# Side-chain changes in a minibinder against a Flavobacteriaceae adhesin protein E-like domain

The target was a surface-adhesin protein E-like domain-containing protein from Flavobacteriaceae, with the sequence: MKYLIILFFAFYLNANSQTSDWKLLNENEEYKLFTRDHSDKAAWYKIEYKKIKVNETIFGNKQKIKKILILHKFDCENKMIGTLAEISYDENGDTIDSNDYGKYADLENVIPDSLGEMILFKFCN

The starting design was a 71-residue minibinder: MPRLREYRVKPMRKENAVVLRLSGVDTDKSARVELPAEEFEAMKAAPGVYELPGGLILVFDEDGEVTALKE

Predicted structure:
């Protein structure tokens, strides 16, 4: 029986592809920025605020943001970025906002001197 | 006379909805407003002025571009 070796090898390859860890990309006085692998053209980004970020909306509401998760897609050749998903959380871990754009996410040119430009540069290089 | 402030609008499509990301021209305030995709497309196909809850006004031009006004 010569098929046992082939089956065992295939199982090994699949096991190694299932997990990724958060990696610190950048840190300043306001937040830590992490990344996590997703695919050849997309990655997860996590912003963890060191202090609660208070964001006042145009309607006068205040949002107390502790953490943001973003799934970005990239076109490295054309230097474009898109948003596939975004989720924000408060200090209690409750979801403030959650949006899944999926296949409807558009690619846009990165804005110079923006966070998007930095993450595209790091992702593509 | 009420004065209306202008906000840039970036529509972000989902399967059955559009999230409007609003950002101020002269302020760092922002907001996200979600509409059913069918309603948004109807407004885009019939350019003009639309009043939404909370005093938000959407202005669609004939090119399909949208801006927002609010007091």
């Amino acid at each position: 029986m010569k098929y046992l070796i082939i089956l065992f090898f295939a199982f090994y390859l699949n096991a190694n592809s299932q997990t990724s860890d958060w990696k610190l990309l950048n840190e300043n006085e306001e937040y830590k920025l992490f990344t996590r692998d997703h695919s050849d053209k997309a990655a997860w980004y996590k912003i963890e605020y060191k202090k609660i970020k208070v964001n006042e909306t145009i309607f006068g509401n205040k949002q107390k943001i502790k953490k943001i998760l973003i799934l970005h897609k990239f076109d490295c050749e054309n230097k474009m970025i898109g948003t596939l998903a975004e989720i924000s959380y408060d200090e209690n871990g409750d979801t403030i906002d959650s949006n899944d754009y999926g296949k409807y996410a558009d690619l846009e040119n990165v804005i110079p001197d923006s966070l998007g430009e930095m993450i595209l540069f790091k992702f593509c290089n | 006379m009420p004065r209306l402030r202008e906000y840039r609008v970036k529509p972000m499509r989902k399967e059955n909805a559009v999230v409007l990301r609003l950002s101020g021209v002269d302020t760092d305030k922002s907001a996200r407003v979600e509409l059913p995709a069918e309603e948004f497309e109807a407004m885009k196909a019939a350019p003009g002025v639309y009043e939404l809850p909370g005093g938000l006004i959407l202005v669609f031009d004939e090119d399909g571009e949208v801006t927002a006004l609010k007091e």

The site combined strand and loop residues of the target. Its hydrophobic loop residues Ile58 and Phe59 met binder Tyr7, Leu22, Ala31, Val33, Leu56 and Lys70, while its Tyr101 and Tyr104 met binder residues 12 to 15 and Val19. Target Glu56, Glu86 and Glu108 formed salt bridges with binder Lys29, Arg32 and Lys10, respectively.

All structures were predicted, and all binding outcomes were computed from them rather than measured. Each mutant was built on, and compared with, the best design up to that point, termed the template. Changes always refer to binder residues.

## 1. Arg21Gln

Predicted affinity for the target was maintained following Arg21Gln. Neither side chain made a persistent target contact from this position on the binder's second strand, which probably explained why the positive charge was dispensable. The starting design remained the template.

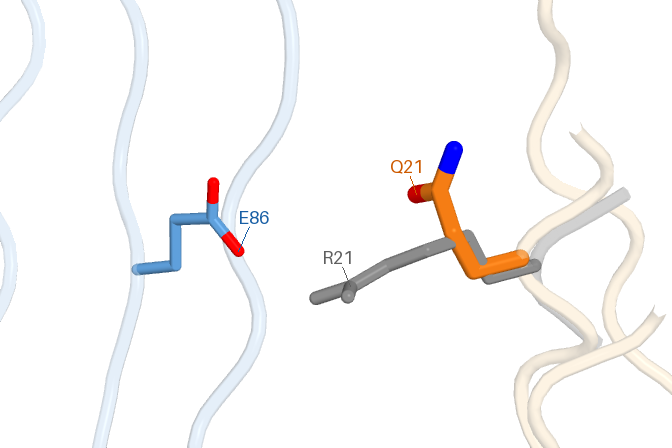
Arg21Gln near target Glu86, with the old side chain in gray, the new one in orange and target residues in blue. Each close-up shows one of several predicted models, with close polar atoms joined by dashes; a bond that most other predictions lack is treated as absent in the text.

## 2. Arg32Leu

When Arg32Leu was introduced, modelled binding was left essentially unchanged. On the third strand, arginine had formed a salt bridge with target Glu86, whereas leucine rested against target Asp97. Either the ion pair contributed little or the new packing compensated for it. The change was not retained.

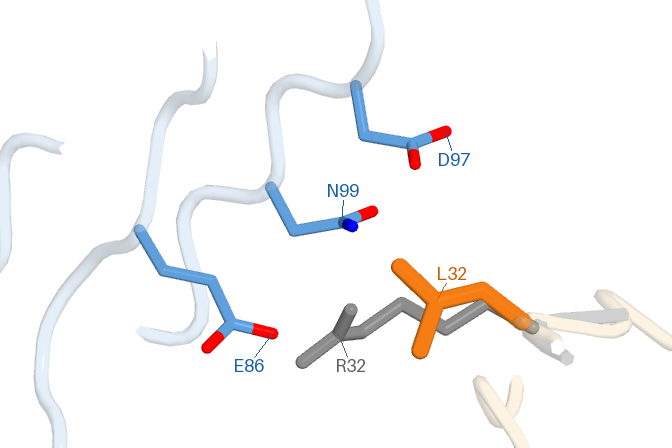
Arg32Leu with target Glu86, Asp97 and Asn99.

## 3. Lys29Asp/Ser30Val/Arg32Tyr

The predicted effect of Lys29Asp/Ser30Val/Arg32Tyr was detrimental. In the binder loop, Asp29 replaced the lysine's salt bridge to target Glu56 with a hydrogen bond to that residue's backbone, and left target Ile58. The backbone of residue 30 switched its hydrogen bond from target Ile58 to Asn55. Tyr32 hydrogen-bonded to target Glu86 and lay against it and Asp97.

Binder Asp28 gained a salt bridge with target Lys53, and binder Ala31 reached target Thr57, but binder Ala31 and Leu56 both lost target Phe59. That loss of hydrophobic packing may have outweighed the gains, although no single change could be blamed. The template was kept.

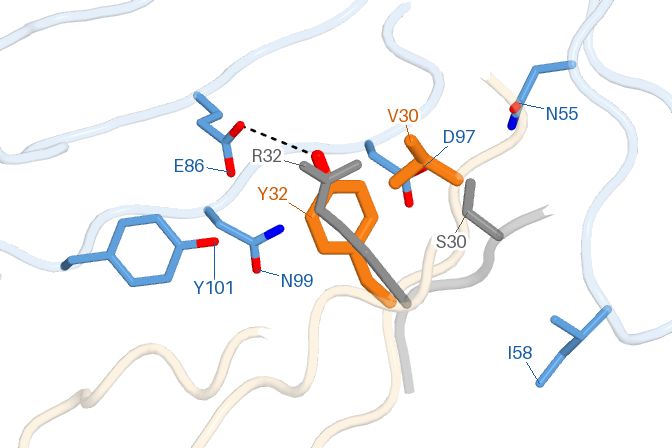
Arg32Tyr and Ser30Val with target Asn55, Ile58, Glu86, Asp97, Asn99 and Tyr101.

## 4. Leu22Ile

The Leu22Ile form was predicted to grip the target more tightly. Both side chains packed against target Ile58 from the second strand, so the contacts did not explain the gain. Beta-branched isoleucine favors strands and may have fitted its neighbor more closely. This mutant became the template.

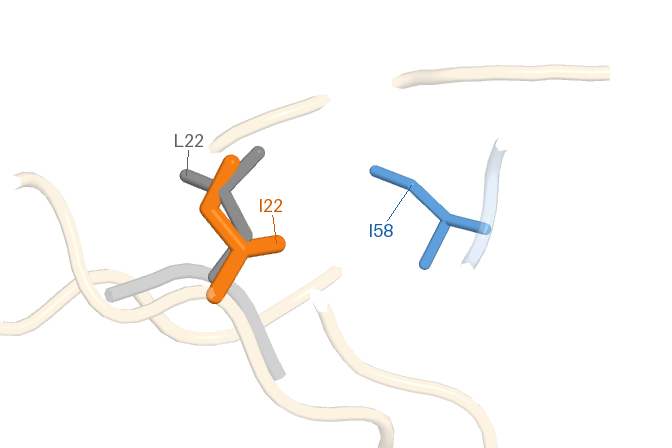
Leu22Ile beside target Ile58.

## 5. Glu15Leu

With Glu15Leu, computed binding held steady. This loop position lay against target Tyr104 as either residue, suggesting that the ring needed a neighboring side chain but was indifferent to its charge. Glu15 was retained.

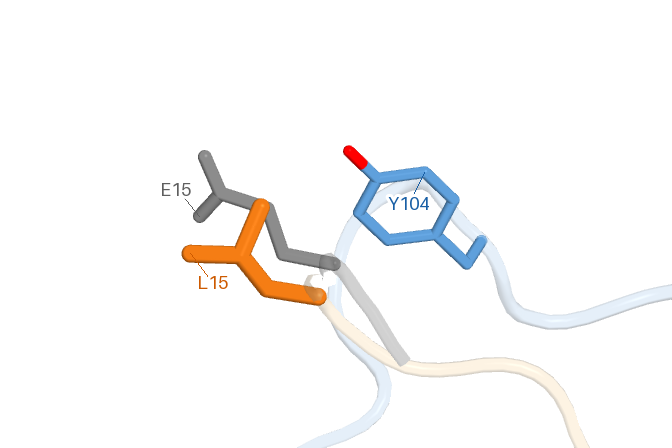
Glu15Leu beside target Tyr104.

## 6. Ser30Thr/Ala31Ser/Gly54Lys

Predicted affinity increased following Ser30Thr/Ala31Ser/Gly54Lys. The backbone of Thr30 bonded to target Asn55 in place of Ile58. On the third strand, Ala31 had touched target Ile58 and Phe59, whereas Ser31 packed against Thr57 and Ile58 and hydrogen-bonded to the Ile58 backbone. Loop residue Gly54 had scarcely reached target Phe59, but Lys54 packed against it, plausibly through its long aliphatic stem.

Binder Asp28 gained the salt bridge with target Lys53, while binder Lys29 lost its bridge to target Glu56 and its contact with Ile58. Mutant 3 had shifted similarly in this loop, so the difference may have lain in keeping Phe59 covered and the Ile58 backbone bonded. The individual contributions were not resolved, and all three changes entered the template.

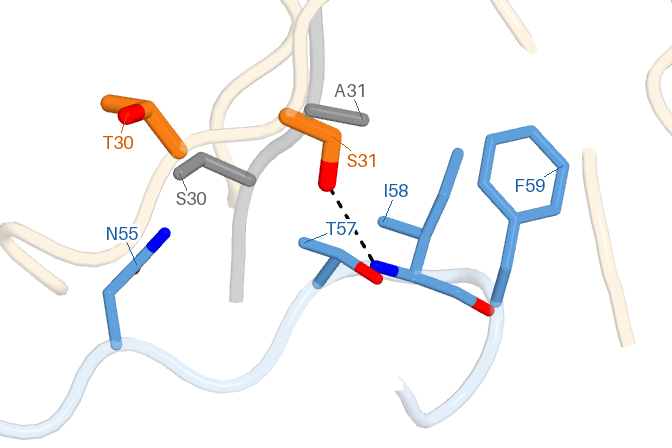
Ala31Ser and Ser30Thr with target Asn55, Thr57, Ile58 and Phe59.

## 7. Lys29Asn

When Lys29Asn was introduced, modelled binding improved. In this template the lysine only grazed target Asn55 and Glu56. Asparagine packed against Glu56 and hydrogen-bonded to its backbone, suggesting that a short polar side chain sat better against this target strand. Asn29 was carried forward.

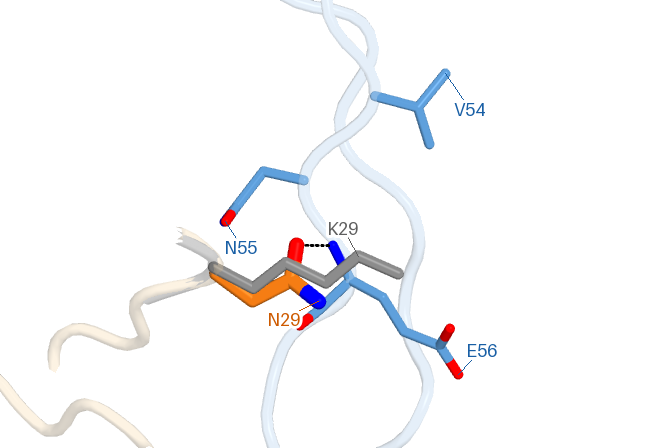
Lys29Asn with target Val54, Asn55 and Glu56.

## 8. Tyr7Val

The computed effect of Tyr7Val was detrimental. Tyrosine had reached from the first strand to target Ile58, whereas valine made no lasting contact. Binder Leu56 also lost target Phe59, so the large ring probably supported the surrounding hydrophobic cluster as well. The template kept Tyr7.

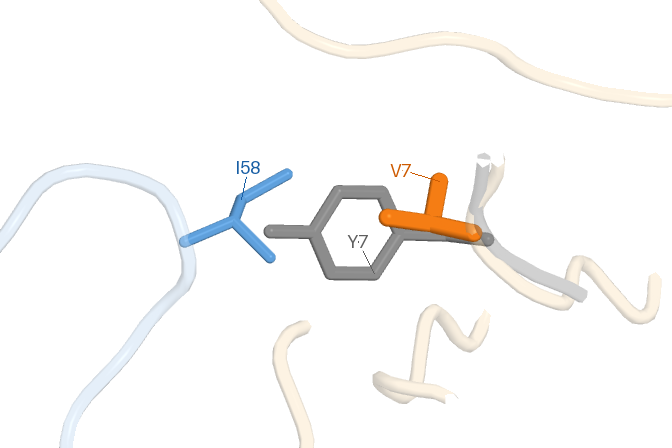
Tyr7Val near target Ile58.

## 9. Tyr7Leu/Ser31Val/Glu34Arg

The Tyr7Leu/Ser31Val/Glu34Arg form was predicted to grip the target far less tightly. It could not be placed reliably on the target, so its contacts were unknown. The changes removed the ring beside target Ile58, replaced the serine bonded to the Ile58 backbone, and reversed a third-strand charge that had only brushed target Asn99. Disruption around Ile58 was a plausible but unproven cause. The mutant was discarded.

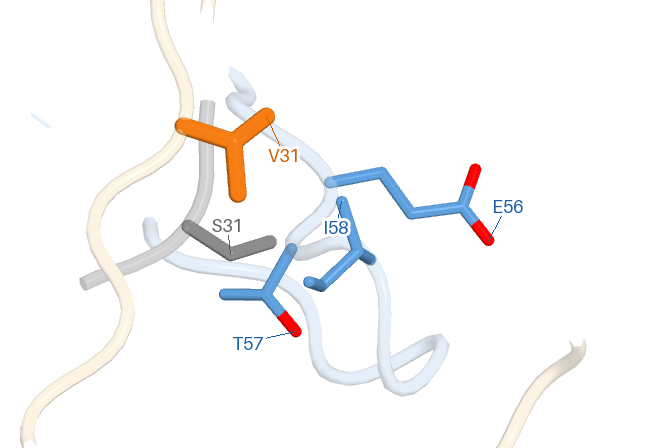
Ser31Val with target Glu56, Thr57 and Ile58.

## 10. Ser31Glu

With Ser31Glu, predicted binding deteriorated sharply. Glutamate hydrogen-bonded to target Thr57 and touched Thr57, Ile58 and Phe59, but lacked the serine's bond to the Ile58 backbone. Fitting a larger, charged group against hydrophobic residues probably cost more than the extra contact returned. Ser31 stayed in the template.

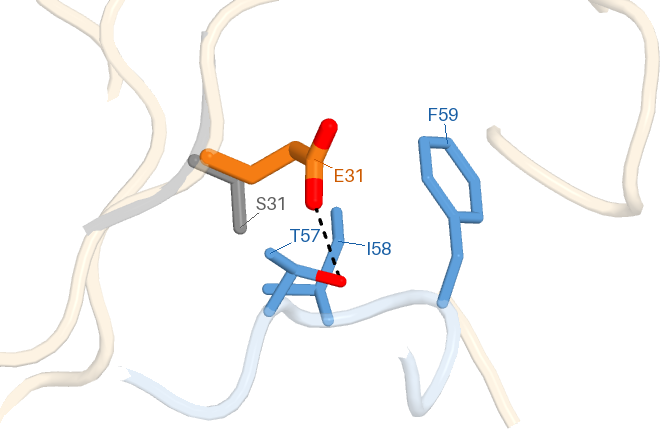
Ser31Glu with target Thr57, Ile58 and Phe59.

## 11. Lys10Gly

Computed affinity was maintained following Lys10Gly. The first-strand lysine had paired with target Glu108, and glycine made no stable contact. The salt bridge thus appeared to add little, as is common for ion pairs exposed to water. The template was unchanged.

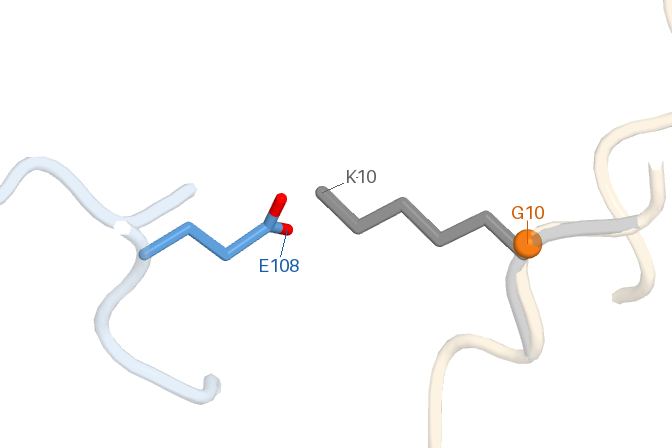
Lys10Gly near target Glu108.

## 12. Met12Val/Asn29Thr/Arg32Asn

When Met12Val/Asn29Thr/Arg32Asn was introduced, modelled binding was greatly weakened. On the first strand, Met12 had spanned target Thr83 and Tyr101, but valine reached only Tyr101. Thr29 still touched target Glu56 without bonding to its backbone, and Asn32 exchanged the bridge to target Glu86 for a hydrogen bond to Asp97. Binder Arg21 took up Glu86 and bonded to target Tyr101, evidently without making up the deficit. The loss could not be assigned to one change, and none was adopted.

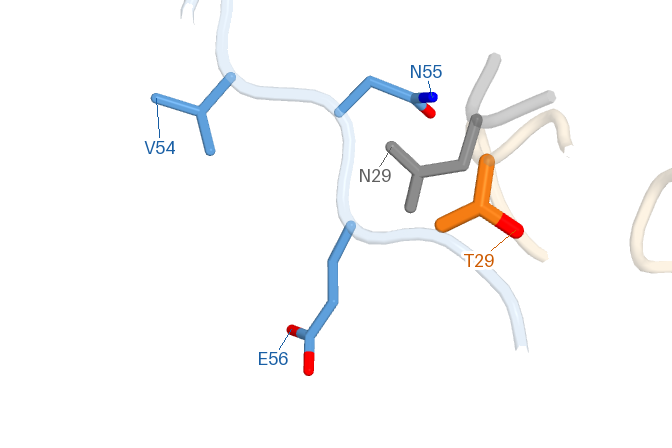
Asn29Thr with target Val54, Asn55 and Glu56.

## 13. Met12Ser/Lys14Gln/Asn29Asp

The predicted effect of Met12Ser/Lys14Gln/Asn29Asp was strongly detrimental. Ser12 kept target Tyr101 but lost Thr83. In the nearby loop, Gln14 lay against target Asp100 and Tyr101 but lacked the lysine's hydrogen bond to Asn99. Asp29 preserved the asparagine's contacts with target Glu56, while binder Arg21 gained a bridge to target Glu86 and binder Arg32 touched target Asp97. Shorter side chains around Tyr101 seemed the likeliest cause. The template was retained.

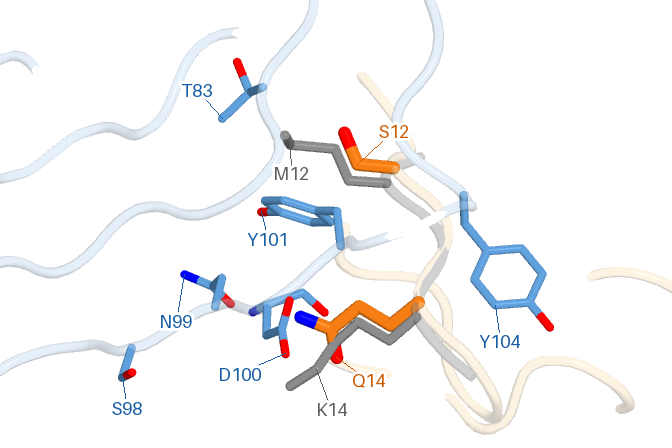
Lys14Gln and Met12Ser with target Thr83, Ser98, Asn99, Asp100, Tyr101 and Tyr104.

## 14. Met12Ser/Lys14Gln/Arg32Leu

The Met12Ser/Lys14Gln/Arg32Leu form was expected to grip the target much less tightly. No dependable binding orientation emerged. Arg32Leu, which removed the partner of target Glu86, had been tolerated in the starting design, so suspicion fell on the pair of changes beside target Tyr101 shared with mutant 13. Their separate roles remained unknown, and the mutant was set aside.

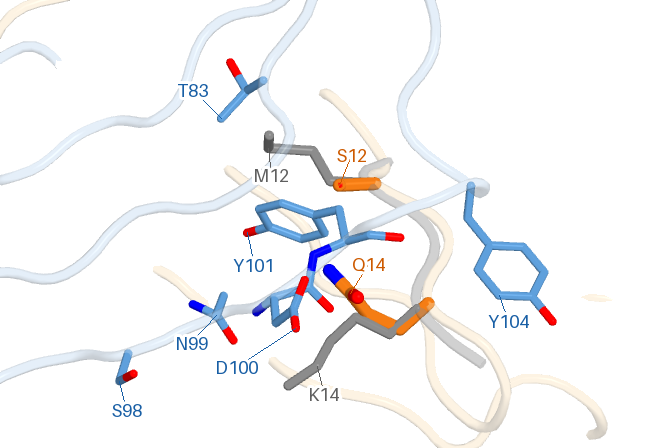
Lys14Gln and Met12Ser, with the mutant overlaid on the template's pose, beside target Thr83, Ser98, Asn99, Asp100, Tyr101 and Tyr104.

## 15. Asn29Asp

With Asn29Asp alone, computed binding held steady. Aspartate packed against target Glu56, this time without the backbone hydrogen bond. A compact polar side chain therefore seemed to matter more than that bond or a neutral charge. The result also pointed to positions 12 and 14 as the source of the loss in mutant 13. The template kept Asn29.

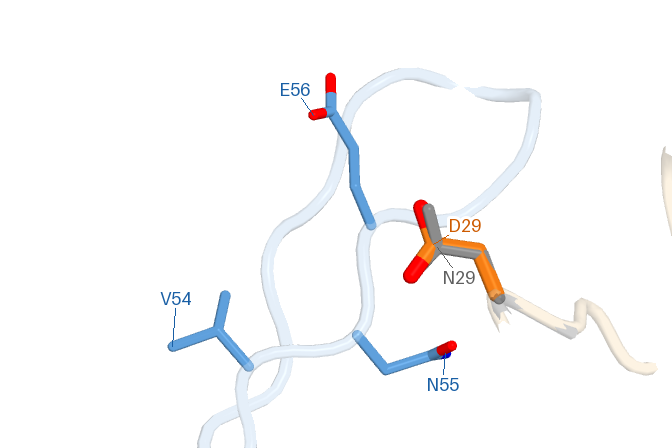
Asn29Asp with target Val54, Asn55 and Glu56.

## 16. Asn29Tyr

Predicted affinity decreased markedly following Asn29Tyr. Tyrosine lay against target Asn55, abandoning the packing and backbone bond with Glu56, and binder Asp28 lost its bridge to target Lys53. The bulky ring probably displaced the loop from the target strand. The change was rejected.

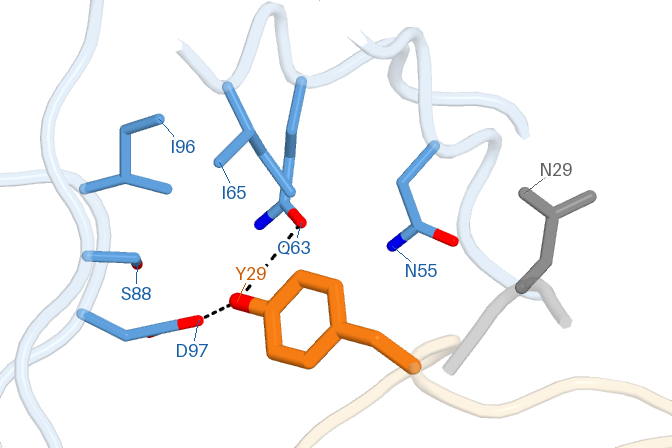
Asn29Tyr, with the template overlaid on the mutant's pose, beside target Asn55, Gln63, Ile65, Ser88, Ile96 and Asp97.

## 17. Lys10Asn/Asn29Arg/Thr30Ser

When Lys10Asn/Asn29Arg/Thr30Ser was introduced, modelled binding was weakened. Asn10 hardly touched target Glu108, the lysine's former partner. Arg29 packed against target Glu56 and formed a salt bridge in place of the backbone bond. Ser30 kept the backbone bond to target Asn55, but binder Ser31 lost target Thr57. Since position 10 had tolerated glycine, the loop changes were the likelier cause, despite the new ion pair. The template stood.

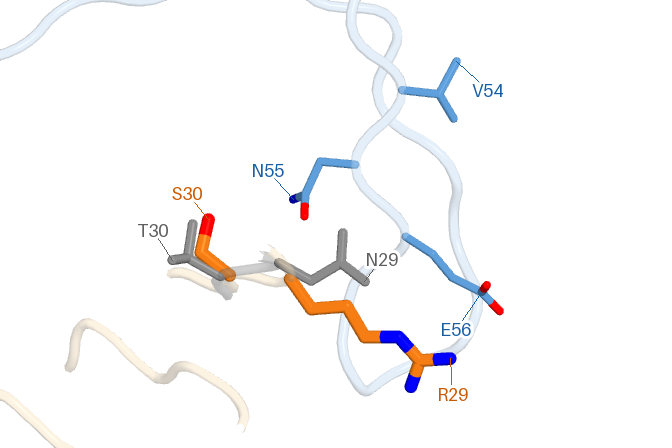
Asn29Arg and Thr30Ser with target Val54, Asn55 and Glu56.

## The final design and the requirements of the site

The best design was mutant 7, which carried Leu22Ile/Lys29Asn/Ser30Thr/Ala31Ser/Gly54Lys. Its interface was modelled with confidence, and it was predicted to bind far better than the starting design.

Its sequence was: MPRLREYRVKPMRKENAVVLRISGVDTDNTSRVELPAEEFEAMKAAPGVYELPKGLILVFDEDGEVTALKE

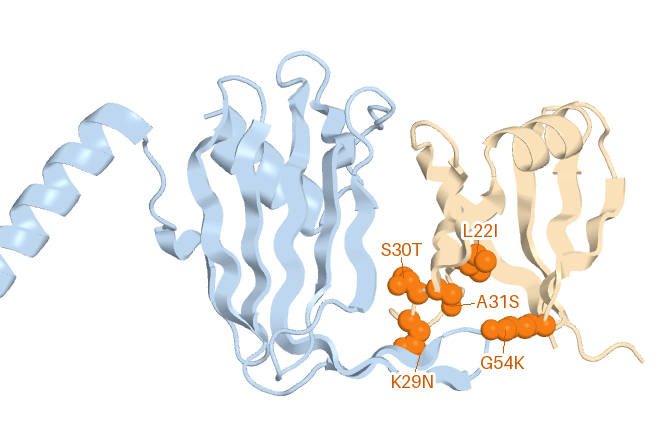
The final complex, with the target in pale blue, the binder in pale orange and side chains that differ from the start as orange spheres.

The predictions favored a binder that enclosed target Ile58 and Phe59, with a large ring at position 7, isoleucine at 22, and packing from Val33, Lys54, Leu56 and Lys70. Along target Lys53 to Ile58, they favored close polar contact: Asp28 paired with Lys53, a short asparagine or aspartate at 29, the Thr30 backbone bonded to Asn55, and a small serine at 31 bonded to the Ile58 backbone. Around target Tyr101, they favored keeping the long side chains of Met12 and Lys14, although neither was changed alone.

Binder positions 10, 15, 21 and 32 each tolerated loss of their charge, and the salt bridges to target Glu86 and Glu108 appeared individually dispensable. The predictions argued against shrinking residue 7, placing a bulky ring at 29, introducing glutamate at 31, or shortening residues 12 and 14 together.